Designing a nanobody against the DUF3499 domain-containing protein from Streptomyces

The site on this target sets a mixed chemical problem. Much of its surface is aromatic or greasy: Y26, F27, Y33, W37 and W46, with L19, L24 and several prolines around them. This favors apolar side chains that fill space. Yet D34 and D35 put negative charge beside those rings, R28 and R31 add positive charge, and H40, N43 and exposed backbone offer hydrogen bonds. A binder has to cover the grease without leaving polar groups unpaired. The binder here is a nanobody, which reaches the target mainly through its three variable loops, CDR1, CDR2 and CDR3. Every structure and every verdict below comes from computation, and none has been measured in a laboratory. Residues are numbered sequentially along each chain shown.

Target sequence: MMPPMCAVCPDTPHADKPLSRFTLVYFRATRTYDDDWVGHPENAVWFCDDHAHLAEGLTDLTAPEALARIPAR

Starting nanobody sequence: QVQLVESGGGSVQAGGSLRLSCAASGSGFIIFLMGWYRQAPGKQRELVAAIERSGYAYYADFVKGRFTISRDNAKNTVYLQMNSLKPEDTAVYYCKADAWPRGTNSPAEEYWGQGTQVTVSS

Here is the predicted structure of the unmutated complex.
Amino acid sequence: MMPPMCAVCPDTPHADKPLSRFTLVYFRATRTYDDDWVGHPENAVWFCDDHAHLAEGLTDLTAPEALARIPAR
Amino acid sequence: QVQLVESGGGSVQAGGSLRLSCAASGSGFIIFLMGWYRQAPGKQRELVAAIERSGYAYYADFVKGRFTISRDNAKNTVYLQMNSLKPEDTAVYYCKADAWPRGTNSPAEEYWGQGTQVTVSS
Repeated sequence: MMPPMCAVCPDTPHADKPLSRFTLVYFRATRTYDDDWVGHPENAVWFCDDHAHLAEGLTDLTAPEALARIPAR
Repeated sequence: QVQLVESGGGSVQAGGSLRLSCAASGSGFIIFLMGWYRQAPGKQRELVAAIERSGYAYYADFVKGRFTISRDNAKNTVYLQMNSLKPEDTAVYYCKADAWPRGTNSPAEEYWGQGTQVTVSS
């Protein structure tokens, strides 16, 4: 299992940027999920608090569509 | 809609233990992430621990092995076992769940409990 990683700046939690500075943003899924599925859903994307604002207004898109509109850093 | 009910809070002396429970009720939802946040007077609400449906758990650095989060997917219930409690753990503890309606591709929405008080005296 991989630690949380920001989709924009590939930061992961560490002493100077702890887990509390990361959040999941849920975009529109490309599939439906049922009770038997236990993986990480493809529409749940980690962002750090420096970059979570970039996802504002994009959550009605799928994750690939939204991330294509967000500049990589 | 999802309703979250916390229980298990209370008063304990430093070094003691408490176990918090949060039961999610409601139908027609898939609950992916459940977790615990806390807020002490004059401080911002902060993440304590969270756990995915798979059982993969995340912990804030200050937990350092003192707390253990677990969940029972059949009961849609999350637990926080808190050991070696310190006065600085005194706060209102809130349960959170990220959930979406079954059979849709809608983004998950967050749901919050009303909180349970934990008080640790020296």

The first candidate carries T104S/E110F, both in CDR3. It ranks far higher than the starting design and becomes the parent sequence. Position 104 only grazes the target in either form, near T32. E110 has no steady partner, whereas F110 packs against target Y26. A likely reason is that an unpaired charge gives way to an aromatic ring beside another ring, though the two changes were not separated.

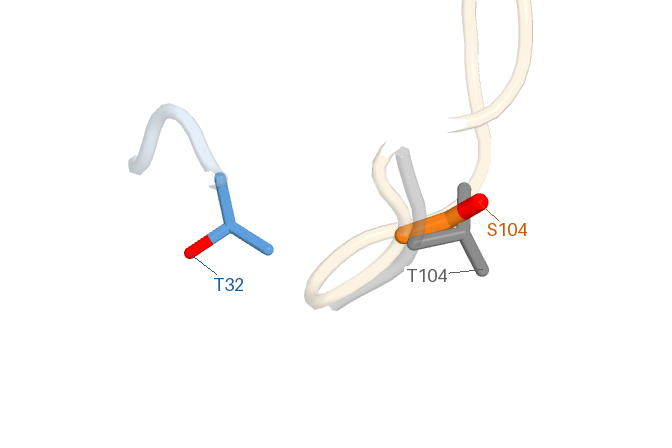
The T104S change near target T32, with the old side chain in gray, the new one in orange and the target's residues in blue. Dashes in these pictures mark polar contacts in a single prediction; some don't hold up in repeat predictions, and the text doesn't count them.

The next candidate combines R53H in CDR2 with P107W in CDR3. It is expected to be a much weaker binder, so the parent sequence stays. In the parent, R53 pairs with the charge of D35 and hydrogen-bonds to its backbone, while P107 packs on Y26, F27 and R28. The model gives the new side chains no reliable placement. Histidine is mostly neutral at physiological pH, so a weakened charge pairing may contribute, as may the bulk of tryptophan.

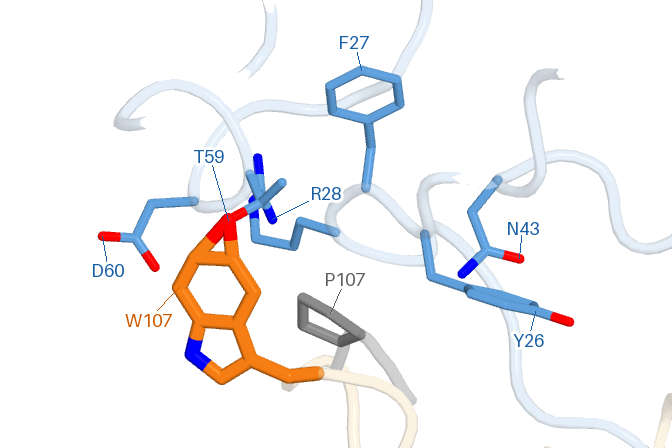
The P107W change, with target residues Y26, F27, R28, N43, T59 and D60.

I30Q in CDR1 now comes with S104H in CDR3. This pair is predicted to be very harmful and is dropped. I30 packs on D34 and D35 in the parent, and S104 lightly touches T32. Neither replacement is placed with confidence, so the new contacts are unknown. One plausible cost is swapping an apolar side chain for a polar one that must give up water to be buried.

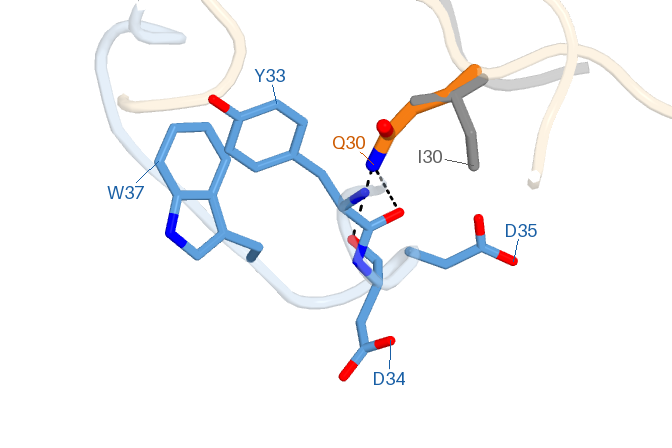
The I30Q change, with target residues Y33, D34, D35 and W37.

F32Y in CDR1 and G103Y in CDR3 are tested together. The candidate ranks far lower, and the parent sequence is kept. F32 sits among Y26, W37, H40 and P41, while G103 has only a slight contact with T32. F32Y adds a single hydroxyl, which may be poorly served in such apolar surroundings. G103Y adds a whole side chain where there was none, and the model cannot place either residue reliably.

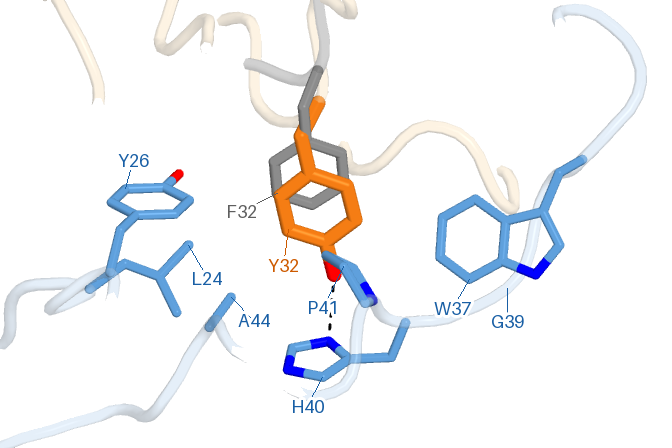
The F32Y change, with target residues L24, Y26, W37, G39, H40, P41 and A44.

Three changes arrive at once in the next candidate: F29M in CDR1 and W100Q/R102K in CDR3. It is expected to be a stronger binder by a plain margin, and all three are carried forward. M29 gains a light touch on D35, and K102 keeps the salt bridge to D35 that R102 made. W100 gives up its packing on Y26, Y33, W37 and P41, and Q100 hydrogen-bonds to N43 instead. Elsewhere, I30 and F32 now pack on Y33, and R53 also reaches the backbone of W37, although a few older contacts disappear. Perhaps removing the large tryptophan leaves Y33 open to its neighbors, but no single change can claim the gain.

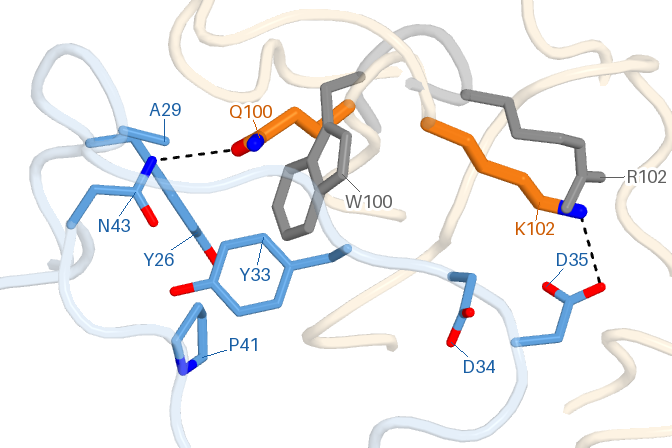
The W100Q and R102K changes, with target residues Y26, A29, Y33, D34, D35, P41 and N43.

R53V in CDR2 is joined by D98I in CDR3. The candidate ranks far lower than the parent sequence, which stands. R53 hydrogen-bonds to the backbone of D35 and W37 and packs on V38, and D98 hydrogen-bonds to Y26. Valine and isoleucine side chains cannot form hydrogen bonds, so both anchors are lost. That probably matters, although the new pose is too uncertain to show what replaces them.

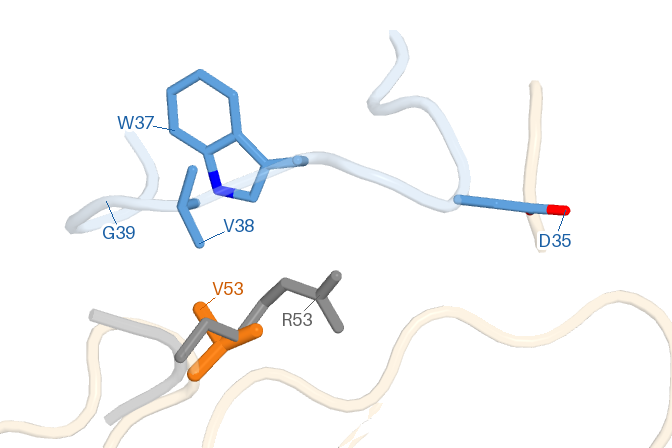
The R53V change, with target residues D35, W37, V38 and G39.

Next come Y58F in CDR2 and A108P in CDR3. Together they are predicted to be strongly harmful, and neither is kept. Y58 packs on P4, L19 and W46, and A108 packs on Y26. Y58F removes only a hydroxyl, while proline restricts the backbone, so A108P may be the more disruptive of the two. With no reliable pose, that remains a guess.

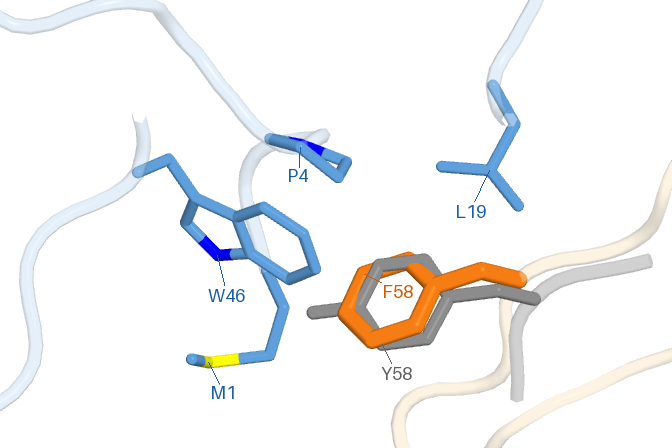
The Y58F change, with target residues M1, P4, L19 and W46.

L33Y in CDR1 is combined with Q100Y/P107N in CDR3. This candidate is expected to be a far weaker binder, and the parent sequence remains. On contacts alone, this is surprising. Y33 of the binder keeps L24 and adds W46, and Y100 keeps its hydrogen bond to N43 while packing on Y26, Y33 and P41. N107, however, exchanges packing on Y26 and F27 for a hydrogen bond to the backbone of A29. That lost apolar cover may count, but the contacts do not settle the matter.

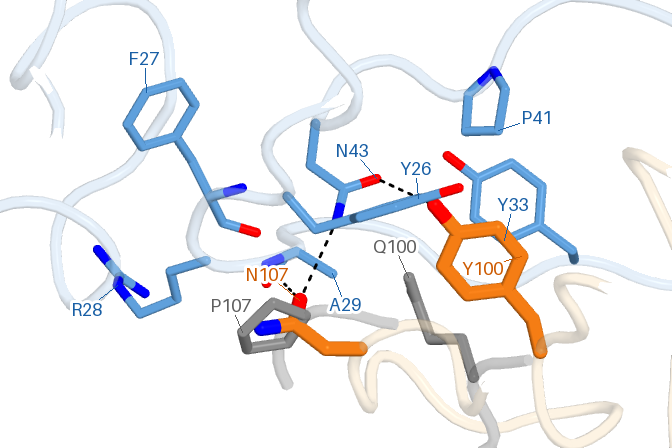
The Q100Y and P107N changes, with target residues Y26, F27, R28, A29, Y33, P41 and N43.

F32L in CDR1 joins K102H/N105V in CDR3. The candidate ranks far lower and is set aside. L32 no longer packs on Y33, H102 has a hydrogen bond to D35 in place of a salt bridge, and V105 loses the side-chain hydrogen bond to the backbone of A29, keeping only the backbone-to-backbone one. The simplest reading is that an aromatic ring, a full charge and a polar group are all given up together.

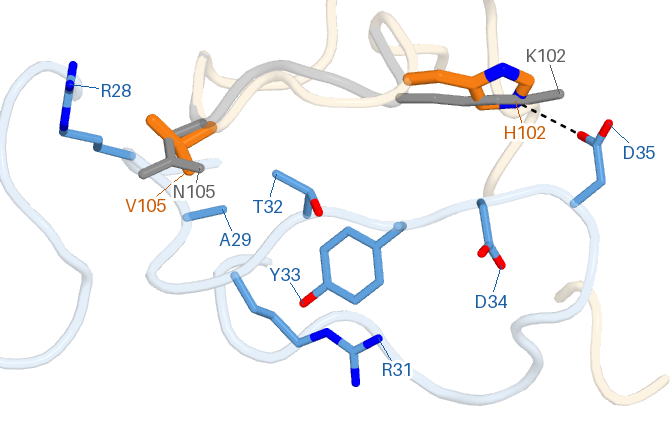
The N105V and K102H changes, with target residues R28, A29, R31, T32, Y33, D34 and D35.

The next candidate has R53Y in CDR2 and D98M/S104T in CDR3, the last restoring the starting residue. It is predicted to be much worse than the parent sequence, which is retained. The parent's R53 bonds to the backbone of D35 and W37, and its D98 to Y26. Methionine cannot replace the acid's hydrogen bond, a probable cost. None of the new side chains has a dependable position.

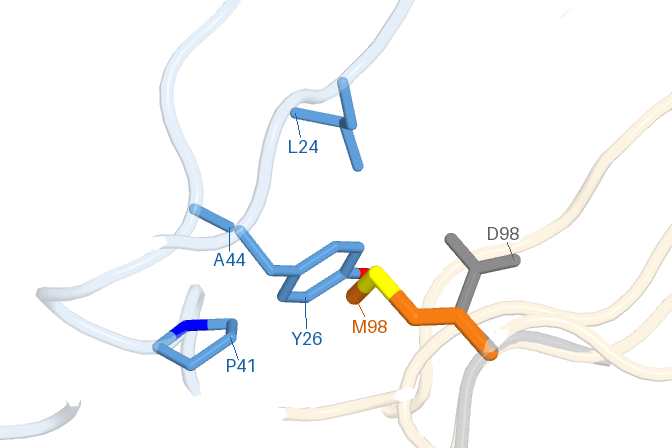
The D98M change laid onto the earlier design's pose, with target residues L24, Y26, P41 and A44.

Y59F in CDR2 accompanies D98E/Q100F in CDR3. The result ranks far lower, and nothing is carried forward. F59 touches L19 as lightly as Y59 did, and E98 retains both the hydrogen bond and the packing on Y26. F100 packs on Y26, Y33 and P41 but loses the hydrogen bond to N43, while F32 lets go of Y33 and W37. Crowding by the new ring is one possible explanation.

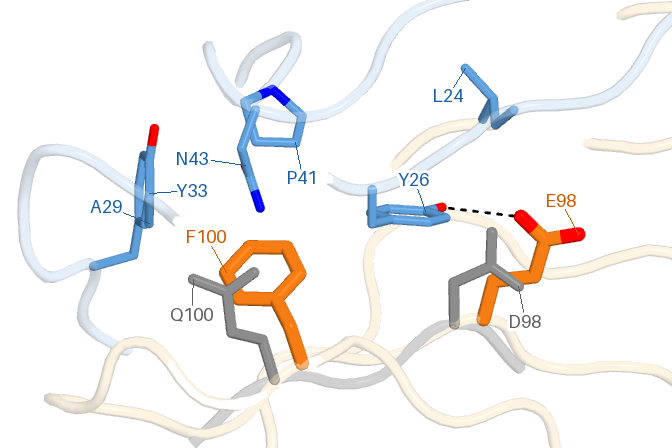
The Q100F and D98E changes, with target residues L24, Y26, A29, Y33, P41 and N43.

F32L in CDR1 returns, this time with Y58W in CDR2. The pair is expected to bind far more weakly, so the parent sequence holds. L32 again loses Y33, and W58 keeps P4 and W46 but not L19. Hydrogen bonds from S54 to V38 and from Q100 to N43 also vanish. Leucine's lack of an aromatic face may be part of the problem, but the two changes cannot be told apart.

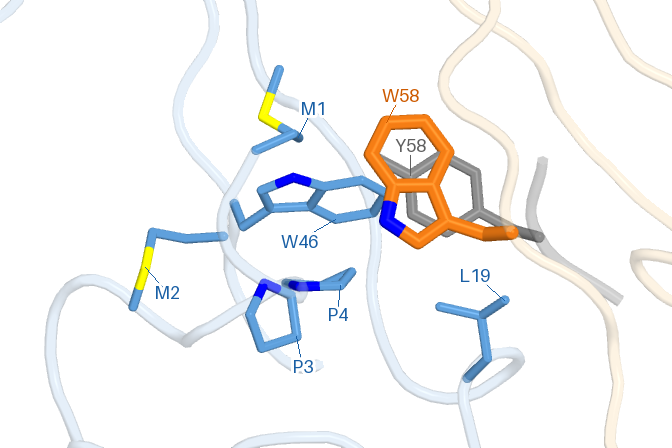
The Y58W change, with target residues M1, M2, P3, P4, L19 and W46.

Two CDR3 changes follow, K102R/P107N. They are predicted to be very harmful, and the parent sequence is unchanged. R102 preserves the salt bridge to D35, so charge is not lost there. N107 gives up its packing on Y26 and F27 for hydrogen bonds to the backbone of R28 and T59. Suspicion therefore falls on trading apolar cover for a polar side chain, without proof.

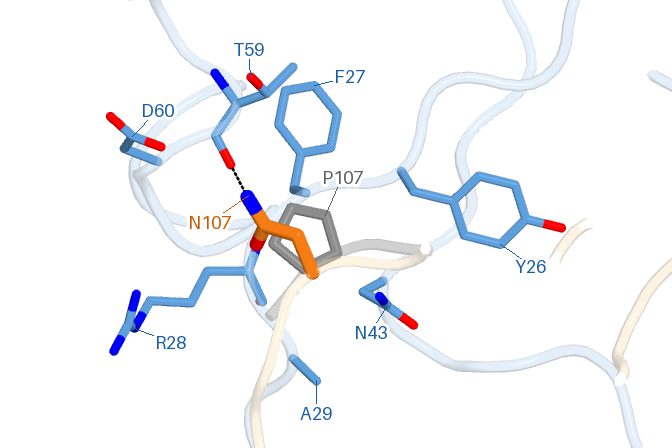
The P107N change, with target residues Y26, F27, R28, A29, N43, T59 and D60.

L33I in CDR1 is paired with R53Y/Y59W in CDR2. The candidate ranks far lower and is discarded. I33 only grazes L24 and Y26, where L33 packed on L24. Y53 packs on W37 and V38 and keeps a hydrogen bond to the backbone of D35, but not the one to W37. W59 is as marginal as Y59. Losing arginine's positive charge near D35 may hurt despite the added ring.

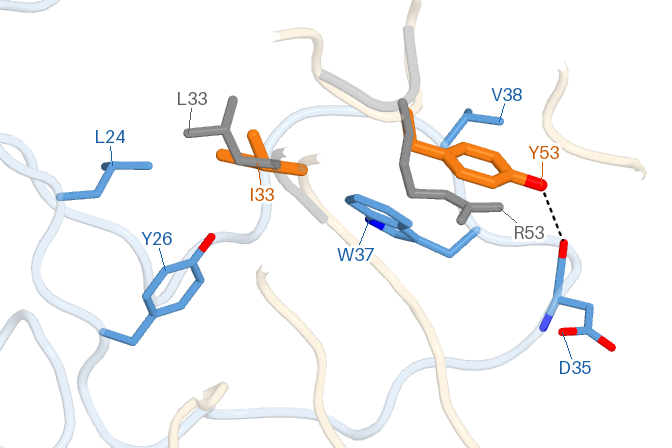
The R53Y and L33I changes, with target residues L24, Y26, D35, W37 and V38.

M29W in CDR1, Y56I in CDR2 and D98E in CDR3 are tried together. The candidate is expected to be a weaker binder, by a plain rather than a large margin, and the parent sequence stays. W29 still only brushes D35, I56 still packs on M1, and E98 still bonds to and packs on Y26. N105 and P107 even gain packing, on R28 and T59. The contacts do not explain the drop.

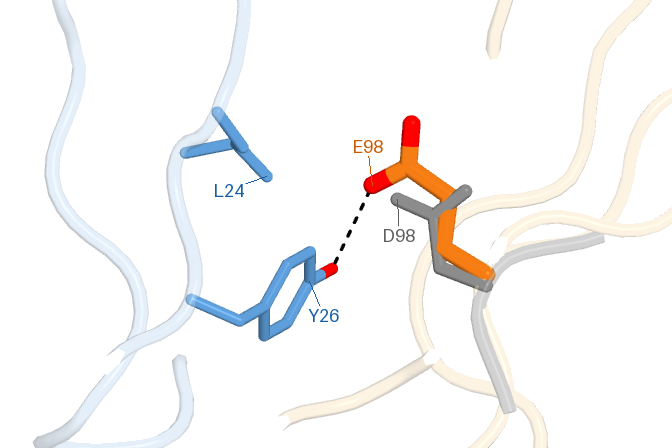
The D98E change, with target residues L24 and Y26.

I30V/F32Y in CDR1 is combined with P107A in CDR3. This set is predicted to be very harmful and goes no further. In the parent, I30 packs on Y33 and D34, F32 on Y26, Y33, W37 and P41, and P107 on Y26 and F27. Valine and alanine are smaller than the residues they replace, so less apolar surface may be covered. No confident new contacts are available to test that.

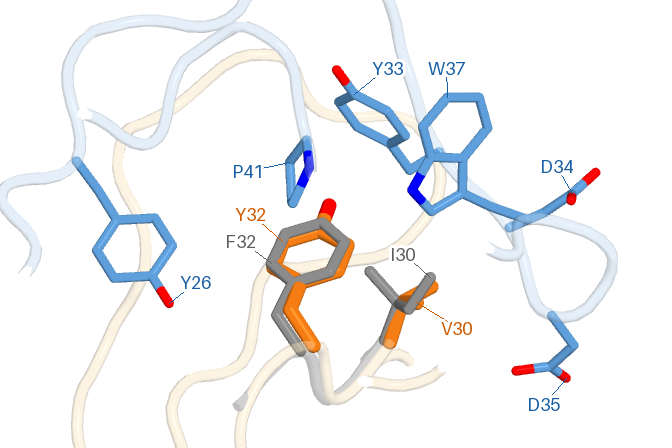
The F32Y and I30V changes, with target residues Y26, Y33, D34, D35, W37 and P41.

The last candidate holds Y58W/Y59G in CDR2 and N105I in CDR3. It ranks lower, though not drastically, and is not adopted. W58 keeps L19 and W46 but loses P4, and G59 still grazes L19. I105 packs on R28 and A29 and keeps the backbone-to-backbone hydrogen bond with A29, but its side chain cannot supply the one N105 made to that backbone. This missing bond is a reasonable suspect, not an isolated cause.

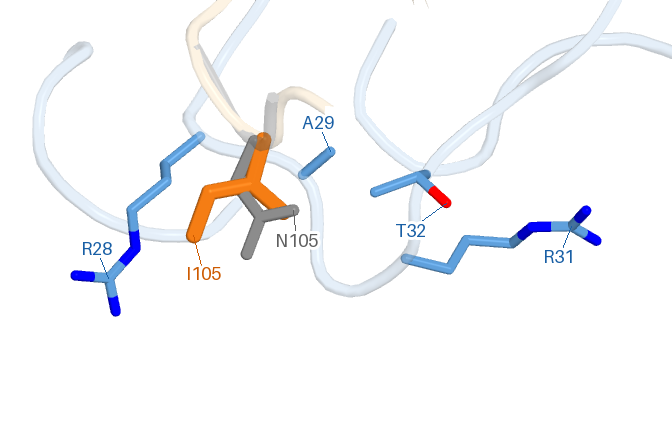
The N105I change, with target residues R28, A29, R31 and T32.

The best design overall is therefore the starting nanobody with F29M/W100Q/R102K/T104S/E110F. It ranks far higher than the start, and its modelled interface is held with moderate confidence.

Final nanobody sequence: QVQLVESGGGSVQAGGSLRLSCAASGSGMIIFLMGWYRQAPGKQRELVAAIERSGYAYYADFVKGRFTISRDNAKNTVYLQMNSLKPEDTAVYYCKADAQPKGSNSPAEFYWGQGTQVTVSS

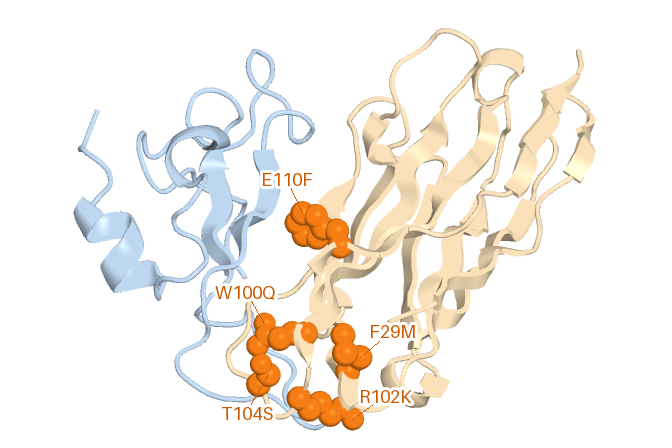
The whole final complex, with the target in pale blue, the binder in pale orange and the side chains that differ from the start as orange spheres.

What the predictions favor is an apolar core ringed by a few well-paired polar groups. In the binder's CDR1, F32 covers Y26, Y33, W37 and P41. Both tyrosine and leucine there appear only in candidates that fall far behind, so an aromatic side chain without a hydroxyl looks safest. I30 and L33 are best left apolar and unchanged on present evidence. In CDR2, Y58 fills the patch formed by P4, L19 and W46, and neither phenylalanine nor tryptophan appears in a better candidate. R53 suits the backbone of D35 and W37, and histidine, valine and tyrosine all accompany large losses.

In CDR3, position 102 calls for a positive charge facing D35. Lysine and arginine both form the salt bridge, while histidine appears only in a losing combination. D98 should keep its hydrogen bond to Y26. Glutamate can do so in the model, yet no candidate carrying it improves. N105 is favored for its side-chain hydrogen bond to the backbone of A29, and P107 for compact packing on Y26 and F27. Tryptophan, asparagine and alanine at 107 all come with large predicted losses. Q100 pairs with N43, and returning an aromatic ring there has not helped. F110 adds apolar cover on Y26.

The main things to avoid are unpaired charge near Y26, polar replacements within the apolar core, and the assumption that more contacts mean a better binder. Because every candidate changes at least two positions, these are preferences for whole combinations, and single changes would be the clearest way to test them.